# Varying a minibinder against a MarR family regulator

This site on a bacterial MarR family transcriptional regulator mixes oily side chains with charges of both signs. A binder has to cover the former while accommodating the latter, which are costly to take out of water.

Target sequence: MSARPAPSWDPEAAPTFWINHASRLLMRQFEQRLRPLDFGMAYMPVVIALEEQGPLLQKQLAEYARVEQPTMAALLTRMERDGLIQREPHPDDKRASQISLSAKARERLPRAKEQLTEVAEQATAGLSERERATFMALLHRVVANLEPASGD

Starting minibinder, 72 residues: GYPVLSDKELAGFKTLEEFEDFWRKASAAATKEVKENFGDDPDAQQTVIFTYWLLYMYYKKKYLKIMKKKKQ

Predicted structure:
């Protein structure tokens, strides 16, 4: 009698492999699309907050982006080096400074948002409206299946 | 990994402040783990910051909808 072959694992046979791979490709696409604008993916919470709320303190930006103060400080230093933000004296407290979008960032932010949207359009190119609706519904079911046991 | 929260778990946060604090701690832990596993790799750090921010916005909207339904 021949021995049974060992159980094989074929990652590419599972949809979960392809979901993970698509996610990595999306992140790479976002990075590649933002780079010519001098944006990074991590910059997006900062530029969105400043666009929506005007000038903010570093602490307020850290709270908005949900990162610790040292992480925000390093991020803002990189954004300032890239010419996307500036520091200004706080109008009510000259010991404090606030962060605001530069003219460069204000000019480029609409294109940055457009680039992120275009990645989604690229990823689903050639799908009909019905196919897109089905795809979205199936993805939501996969997400629901992977949520904690009781879900709701 | 990043948090995955059911509607029941979201409803368990008594206040928005409790939800916000939970998320701040989760994001800090994730950023620390990436630094420990990949060092100062800029791509890894940027991905974590961006992804956690999007998830935060998603769960915050969901939490606020749940709390609005509880409030008459």

All structures and effects on binding here are a prediction model's presumably sensible guesses, and none has been measured. Each step makes mutations in the parent, the best binder so far.

## Step 1: Isoleucine in place of Glu20 and Phe50

Problem: Glu20 forms a salt bridge with target Arg66, and Phe50, in helix 3, rests against target Phe30, Met41 and Met44. What do two isoleucines do?

Solution: They are expected to reduce affinity, and no reliable pose emerges. Either the lost charge or the lost ring could be responsible.

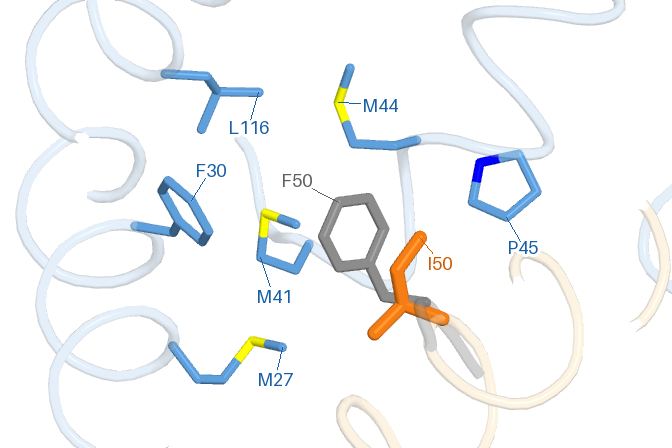
Isoleucine (orange) in place of Phe50 (gray), with target Phe30, Met41 and Met44 (blue). The close-ups each come from a single predicted structure, whose polar contacts are dashed; a bond that most other predictions lack is treated as absent in the text.

## Step 2: Valine in place of Gln46

Problem: Gln46, in helix 3, touches target Gly40 and Ala42 and hydrogen-bonds to the target's Met41 backbone. How does valine compare?

Solution: It comes out behind in the prediction, its placement uncertain. Valine's side chain cannot form hydrogen bonds, which may explain the loss.

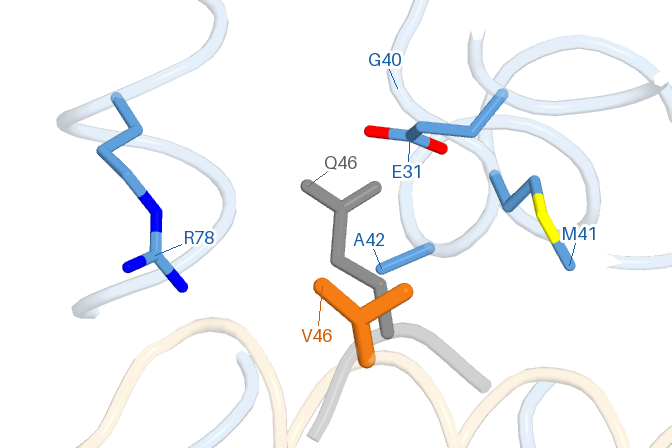
Valine in place of Gln46, with target Gly40, Met41 and Ala42.

## Step 3: Arginine in place of Asp7, leucine in place of Trp53

Problem: Asp7, in helix 1, has no steady partner, while Trp53, in helix 3, covers target Met44, Pro45, Ile48 and Tyr64. What follows from arginine and leucine here?

Solution: The pair is predicted to be deleterious, and the pose is unresolved. Leucine probably covers less of this hydrophobic patch, though arginine may share the blame.

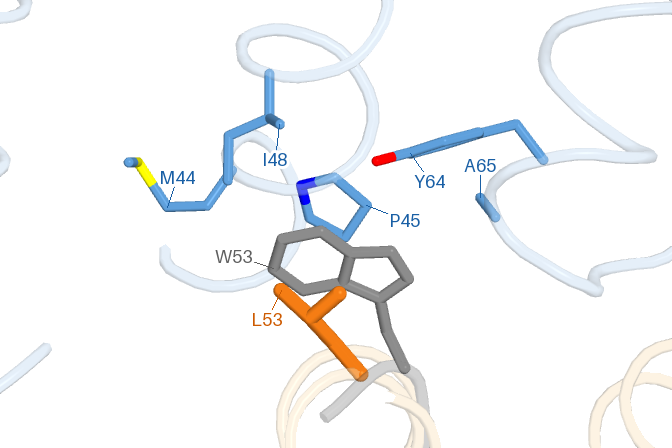
Leucine in place of Trp53, with target Met44, Pro45, Ile48 and Tyr64.

## Step 4: Tyrosine in place of Asp7

Problem: Does an aromatic ring matter where Asp7 makes no lasting contact?

Solution: The mutation is predicted to be neutral. Tyr7 only grazes target Ser150 and Asp152, probably burying little surface.

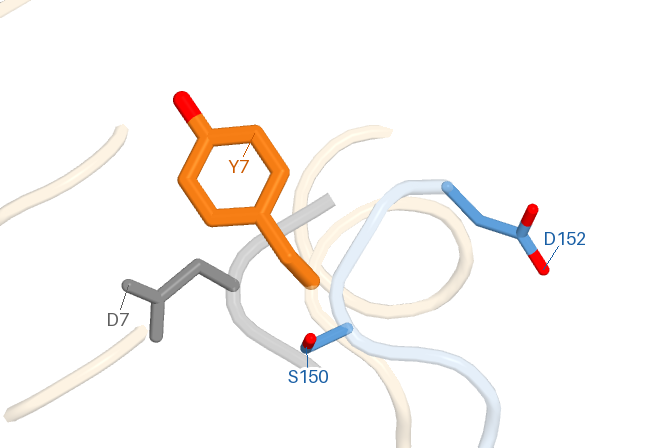
Tyrosine in place of Asp7, with target Ser150 and Asp152.

## Step 5: Alanine in place of Ser6, valine in place of Gln46

Problem: Ser6, in a loop, touches target Pro148, and Gln46 bonds to the target's Met41 backbone. How does valine fare with alanine alongside?

Solution: This variant is predicted to bind more weakly and cannot be placed reliably. Valine alone also falls behind, so it is the likelier cause.

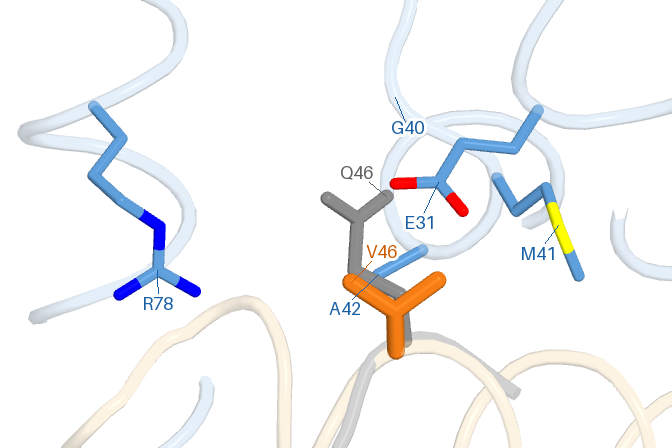
Valine in place of Gln46, with target Gly40, Met41 and Ala42.

## Step 6: Glutamine in place of Asp21, glutamate in place of Phe50

Problem: Asp21, in helix 2, brushes target Arg66, while Phe50 meets target Phe30, Met41 and Met44. What if the first loses a charge and the second gains one?

Solution: Affinity is expected to fall, with no trustworthy pose. A carboxylate among oily residues is plausibly costly, but neither mutation is tested alone.

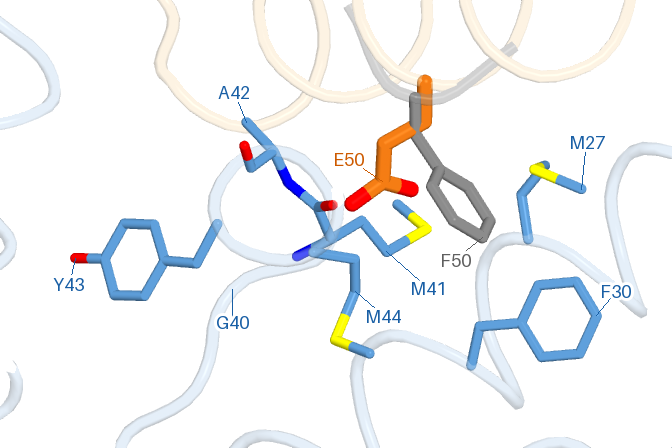
Glutamate in place of Phe50, overlaid on the parent's pose, with target Phe30, Met41 and Met44.

## Step 7: Threonine in place of Asp7

Problem: Asp7 lacks a steady partner. What does small, uncharged threonine change?

Solution: Predicted affinity stays about level. Thr7 finds no lasting contact either, suggesting that this position contributes little.

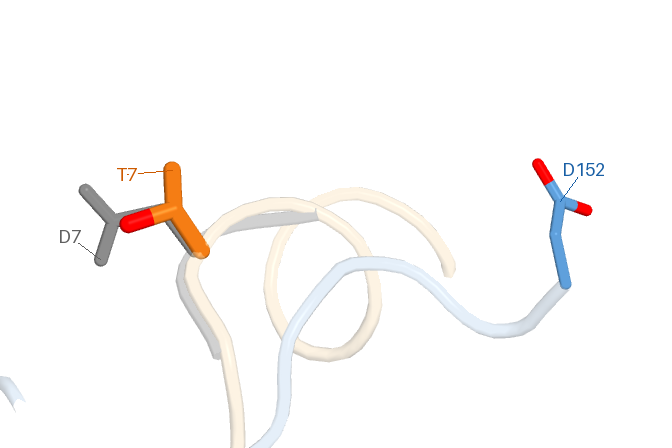
Threonine in place of Asp7, with target Asp152.

## Step 8: Glutamate in place of Ser27

Problem: Ser27, in helix 2, lies against target Arg66 and hydrogen-bonds to its backbone. Does glutamate suit this spot?

Solution: The mutation is predicted to be deleterious, leaving the pose uncertain. Despite its complementary charge, glutamate may be too long to sit so near the backbone.

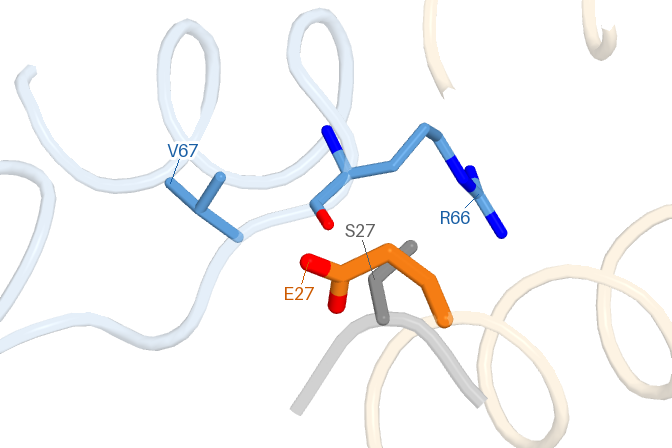
Glutamate in place of Ser27, with target Arg66 and Val67.

## Step 9: Threonine in place of Asp7, tryptophan in place of Phe50

Problem: Asp7 is unengaged, and Phe50 contacts target Phe30, Met41 and Met44. What do threonine and a larger ring bring?

Solution: Together they are predicted to be neutral. Trp50 keeps those partners and adds target Met27, while binder Lys8 reaches target Gly151. However, binder Thr47 and Trp53 lose target Met27 and Met44, respectively, so gains and losses may cancel.

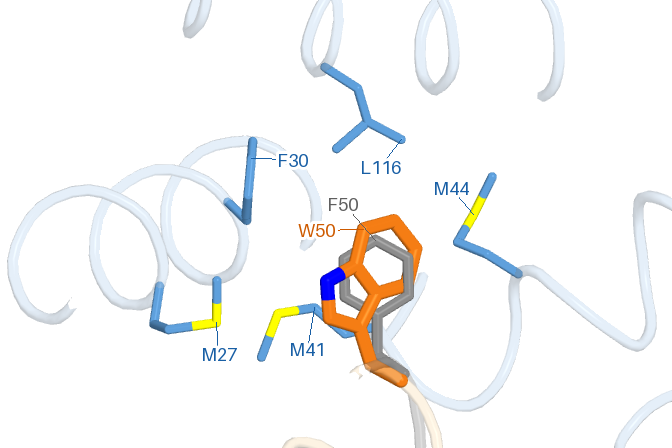
Tryptophan in place of Phe50, with target Met27, Phe30, Met41 and Met44.

## Step 10: Threonine in place of Ser27

Problem: Ser27 bonds to the target's Arg66 backbone. What does threonine's extra methyl group do?

Solution: The prediction is roughly a tie. Thr27 only skims target Arg66 and Val67, and binder Glu20 loses its salt bridge, suggesting that these polar contacts are dispensable.

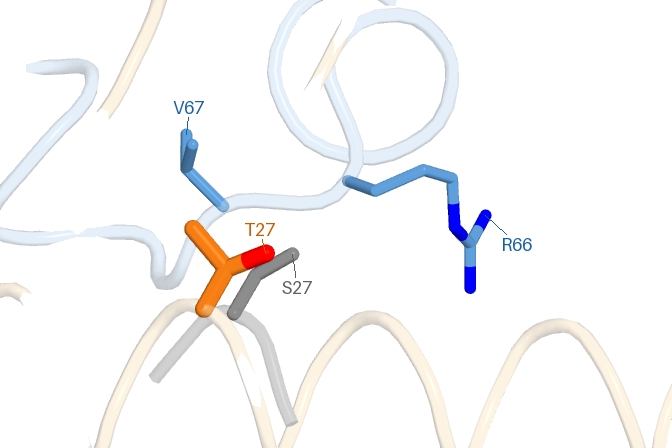
Threonine in place of Ser27, with target Arg66 and Val67.

## Step 11: Leucine in place of Val4

Problem: Val4, in a loop, leans on target Glu147 and Pro148. Does the longer leucine make a difference?

Solution: Little change in affinity is expected. Leu4 retains only Pro148, while binder Thr51 picks up target Met27, perhaps an even trade.

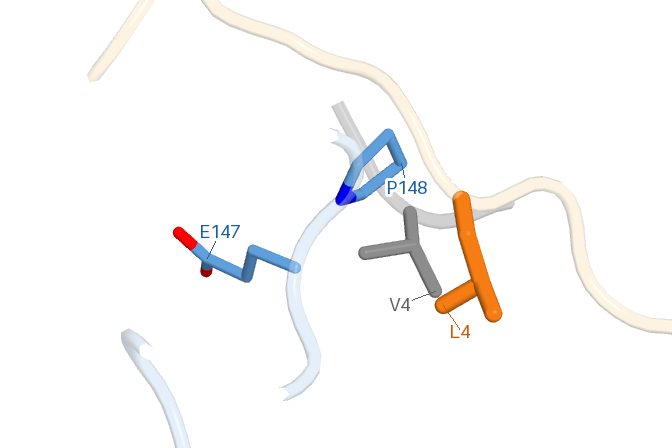
Leucine in place of Val4, with target Glu147 and Pro148.

## Step 12: Aspartate in place of Gln46

Problem: The parent is still the starting design, with Gln46 against target Gly40, Met41 and Ala42. How does a short acid fare?

Solution: It is expected to enhance affinity and is carried forward. Asp46 keeps the Ala42 contact and forms a salt bridge with target Arg78, which probably outweighs the lost hydrogen bond.

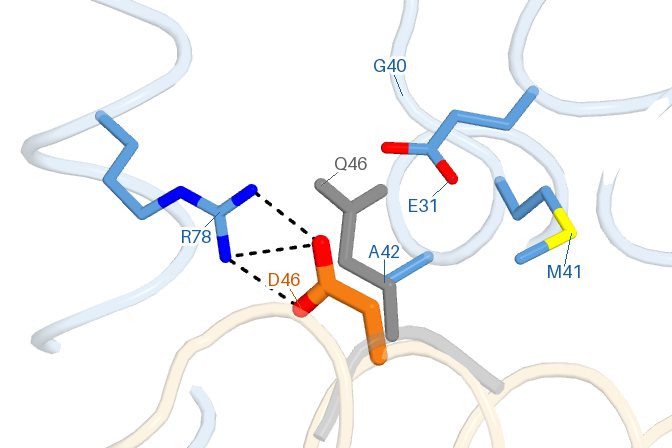
Aspartate in place of Gln46, with target Met41, Ala42 and Arg78.

## Step 13: Threonine in place of Ser27

Problem: Ser27 still bonds to the target's Arg66 backbone. What does threonine do with Asp46 present?

Solution: This time it comes out ahead in the prediction and joins the parent. Thr27 again skims target Arg66 and Val67. Binder Glu20 loses its salt bridge but settles against Arg66, as does binder Arg24 despite its like charge. These contacts do not clearly explain the gain.

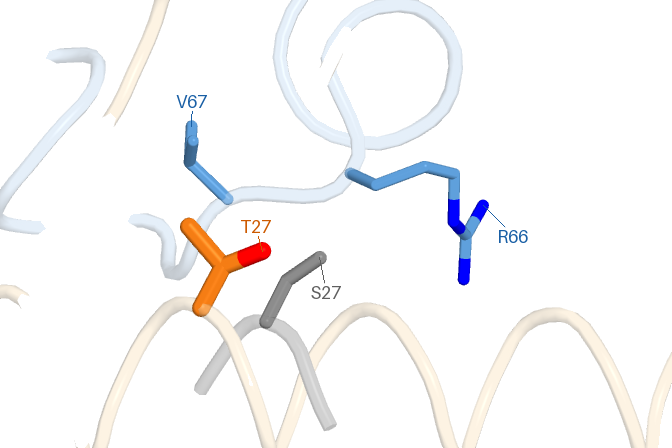
Threonine in place of Ser27, with target Arg66 and Val67.

## Step 14: Alanine in place of Ser6, glycine in place of Asp46

Problem: Ser6 touches target Pro148, while Asp46 meets target Met41 and Ala42 and pairs with target Arg78. What happens when both are trimmed?

Solution: Weaker binding is predicted. Ala6 keeps its contact, but Gly46 hardly reaches the target, so the missing salt bridge and packing are the likelier cause.

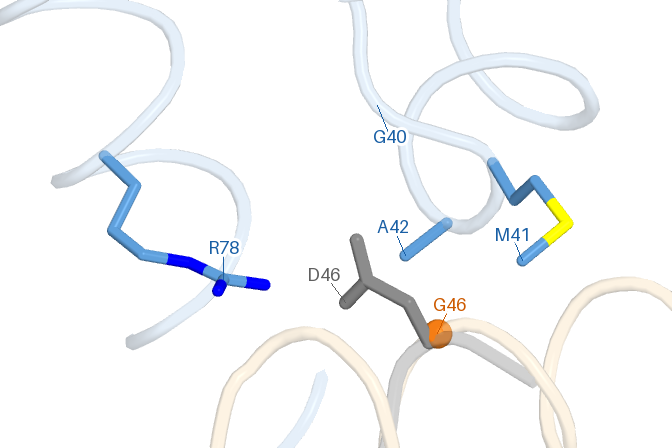
Glycine in place of Asp46, with target Met41, Ala42 and Arg78.

## Step 15: Phenylalanine in place of Ile49

Problem: Ile49, in helix 3, nestles against target Ala42 and Val67. How does an aromatic ring compare?

Solution: It is expected to reduce affinity sharply, and no dependable pose remains. The space probably accommodates isoleucine but not a bulky, rigid ring.

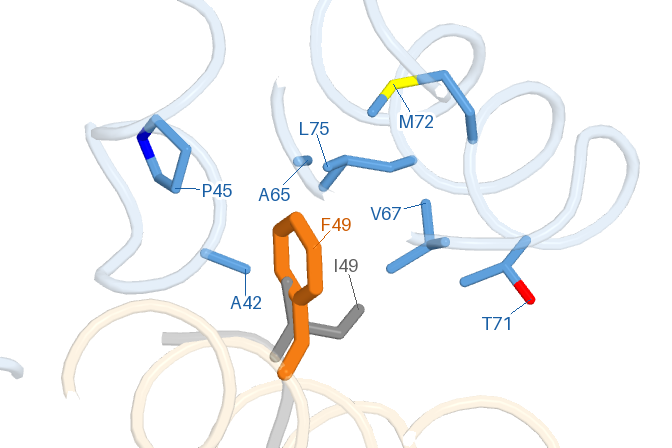
Phenylalanine in place of Ile49, with target Ala42, Pro45, Val67 and Thr71.

## Step 16: Glutamate in place of Pro42, arginine in place of Thr47

Problem: In helix 3, Pro42 grazes target Arg78 and Thr47 touches target Met27. What do an acid and a base do here?

Solution: The variant is predicted to bind more tightly and becomes the parent. Glu42 forms salt bridges with target Arg78 and Arg81, while Arg47 pairs with target Glu31 and touches target Met41. Binder Asp46 gains hydrogen bonds to the target's Met41 and Ala42 backbone. Charge matching probably helps, though neither mutation can be credited alone.

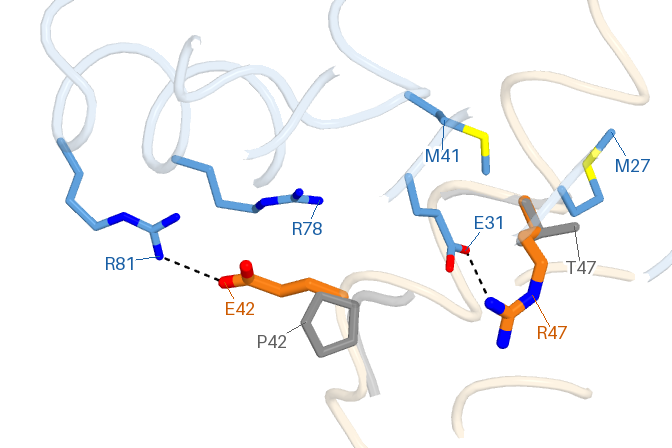
Glutamate in place of Pro42 and arginine in place of Thr47, with target Glu31, Arg78 and Arg81.

## Step 17: Asparagine in place of Tyr58

Problem: Tyr58, in helix 3, hydrogen-bonds to target Glu147. What does a shorter polar side chain do?

Solution: Asparagine comes out behind in the prediction. Asn58 has no steady contact, presumably for lack of reach, and binder Trp53 loses its hydrogen bond to the target's Tyr64 backbone.

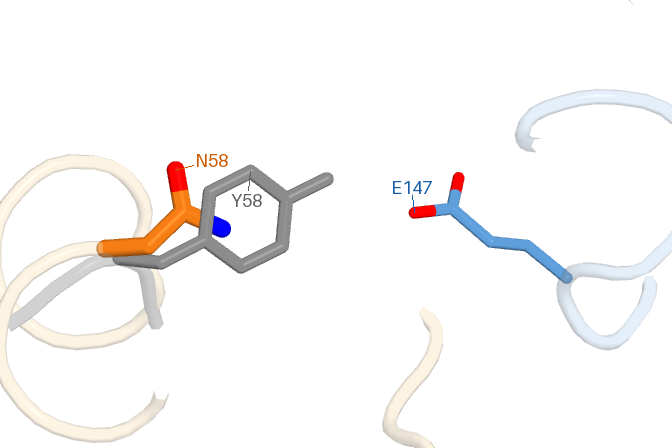
Asparagine in place of Tyr58, with target Glu147.

## What this target wants from a binder

The best design, from step 16, carries Thr27, Glu42, Asp46 and Arg47 and comes out far ahead of the start in the prediction.

Final sequence: GYPVLSDKELAGFKTLEEFEDFWRKATAAATKEVKENFGDDEDAQDRVIFTYWLLYMYYKKKYLKIMKKKKQ

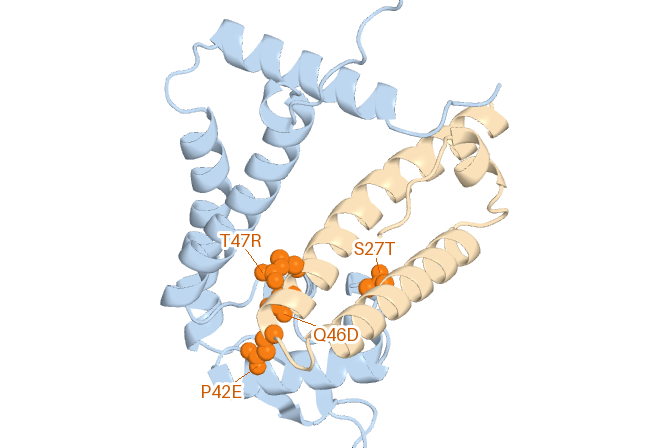
The final complex, with the target pale blue, the binder pale orange and side chains that differ from the start as orange spheres.

The predictions favor a hydrophobic face on binder helix 3: an aromatic ring at position 50 against target Phe30, Met41 and Met44, tryptophan at 53 over target Pro45, Ile48 and Tyr64, and isoleucine at 49 against target Ala42 and Val67.

Around that face they favor complementary polar groups: aspartate at binder position 46 for target Arg78, the combination of glutamate at 42 and arginine at 47 for target Arg78, Arg81 and Glu31, and tyrosine at 58 for target Glu147. Binder position 27 suits a small hydroxyl side chain, with threonine preferred once Asp46 is present.

They disfavor a ring at binder position 49, glutamate at 27, valine at 46 and asparagine at 58. On the weaker evidence of paired mutations, they also disfavor glycine at 46 and the loss of either ring at 50 or 53.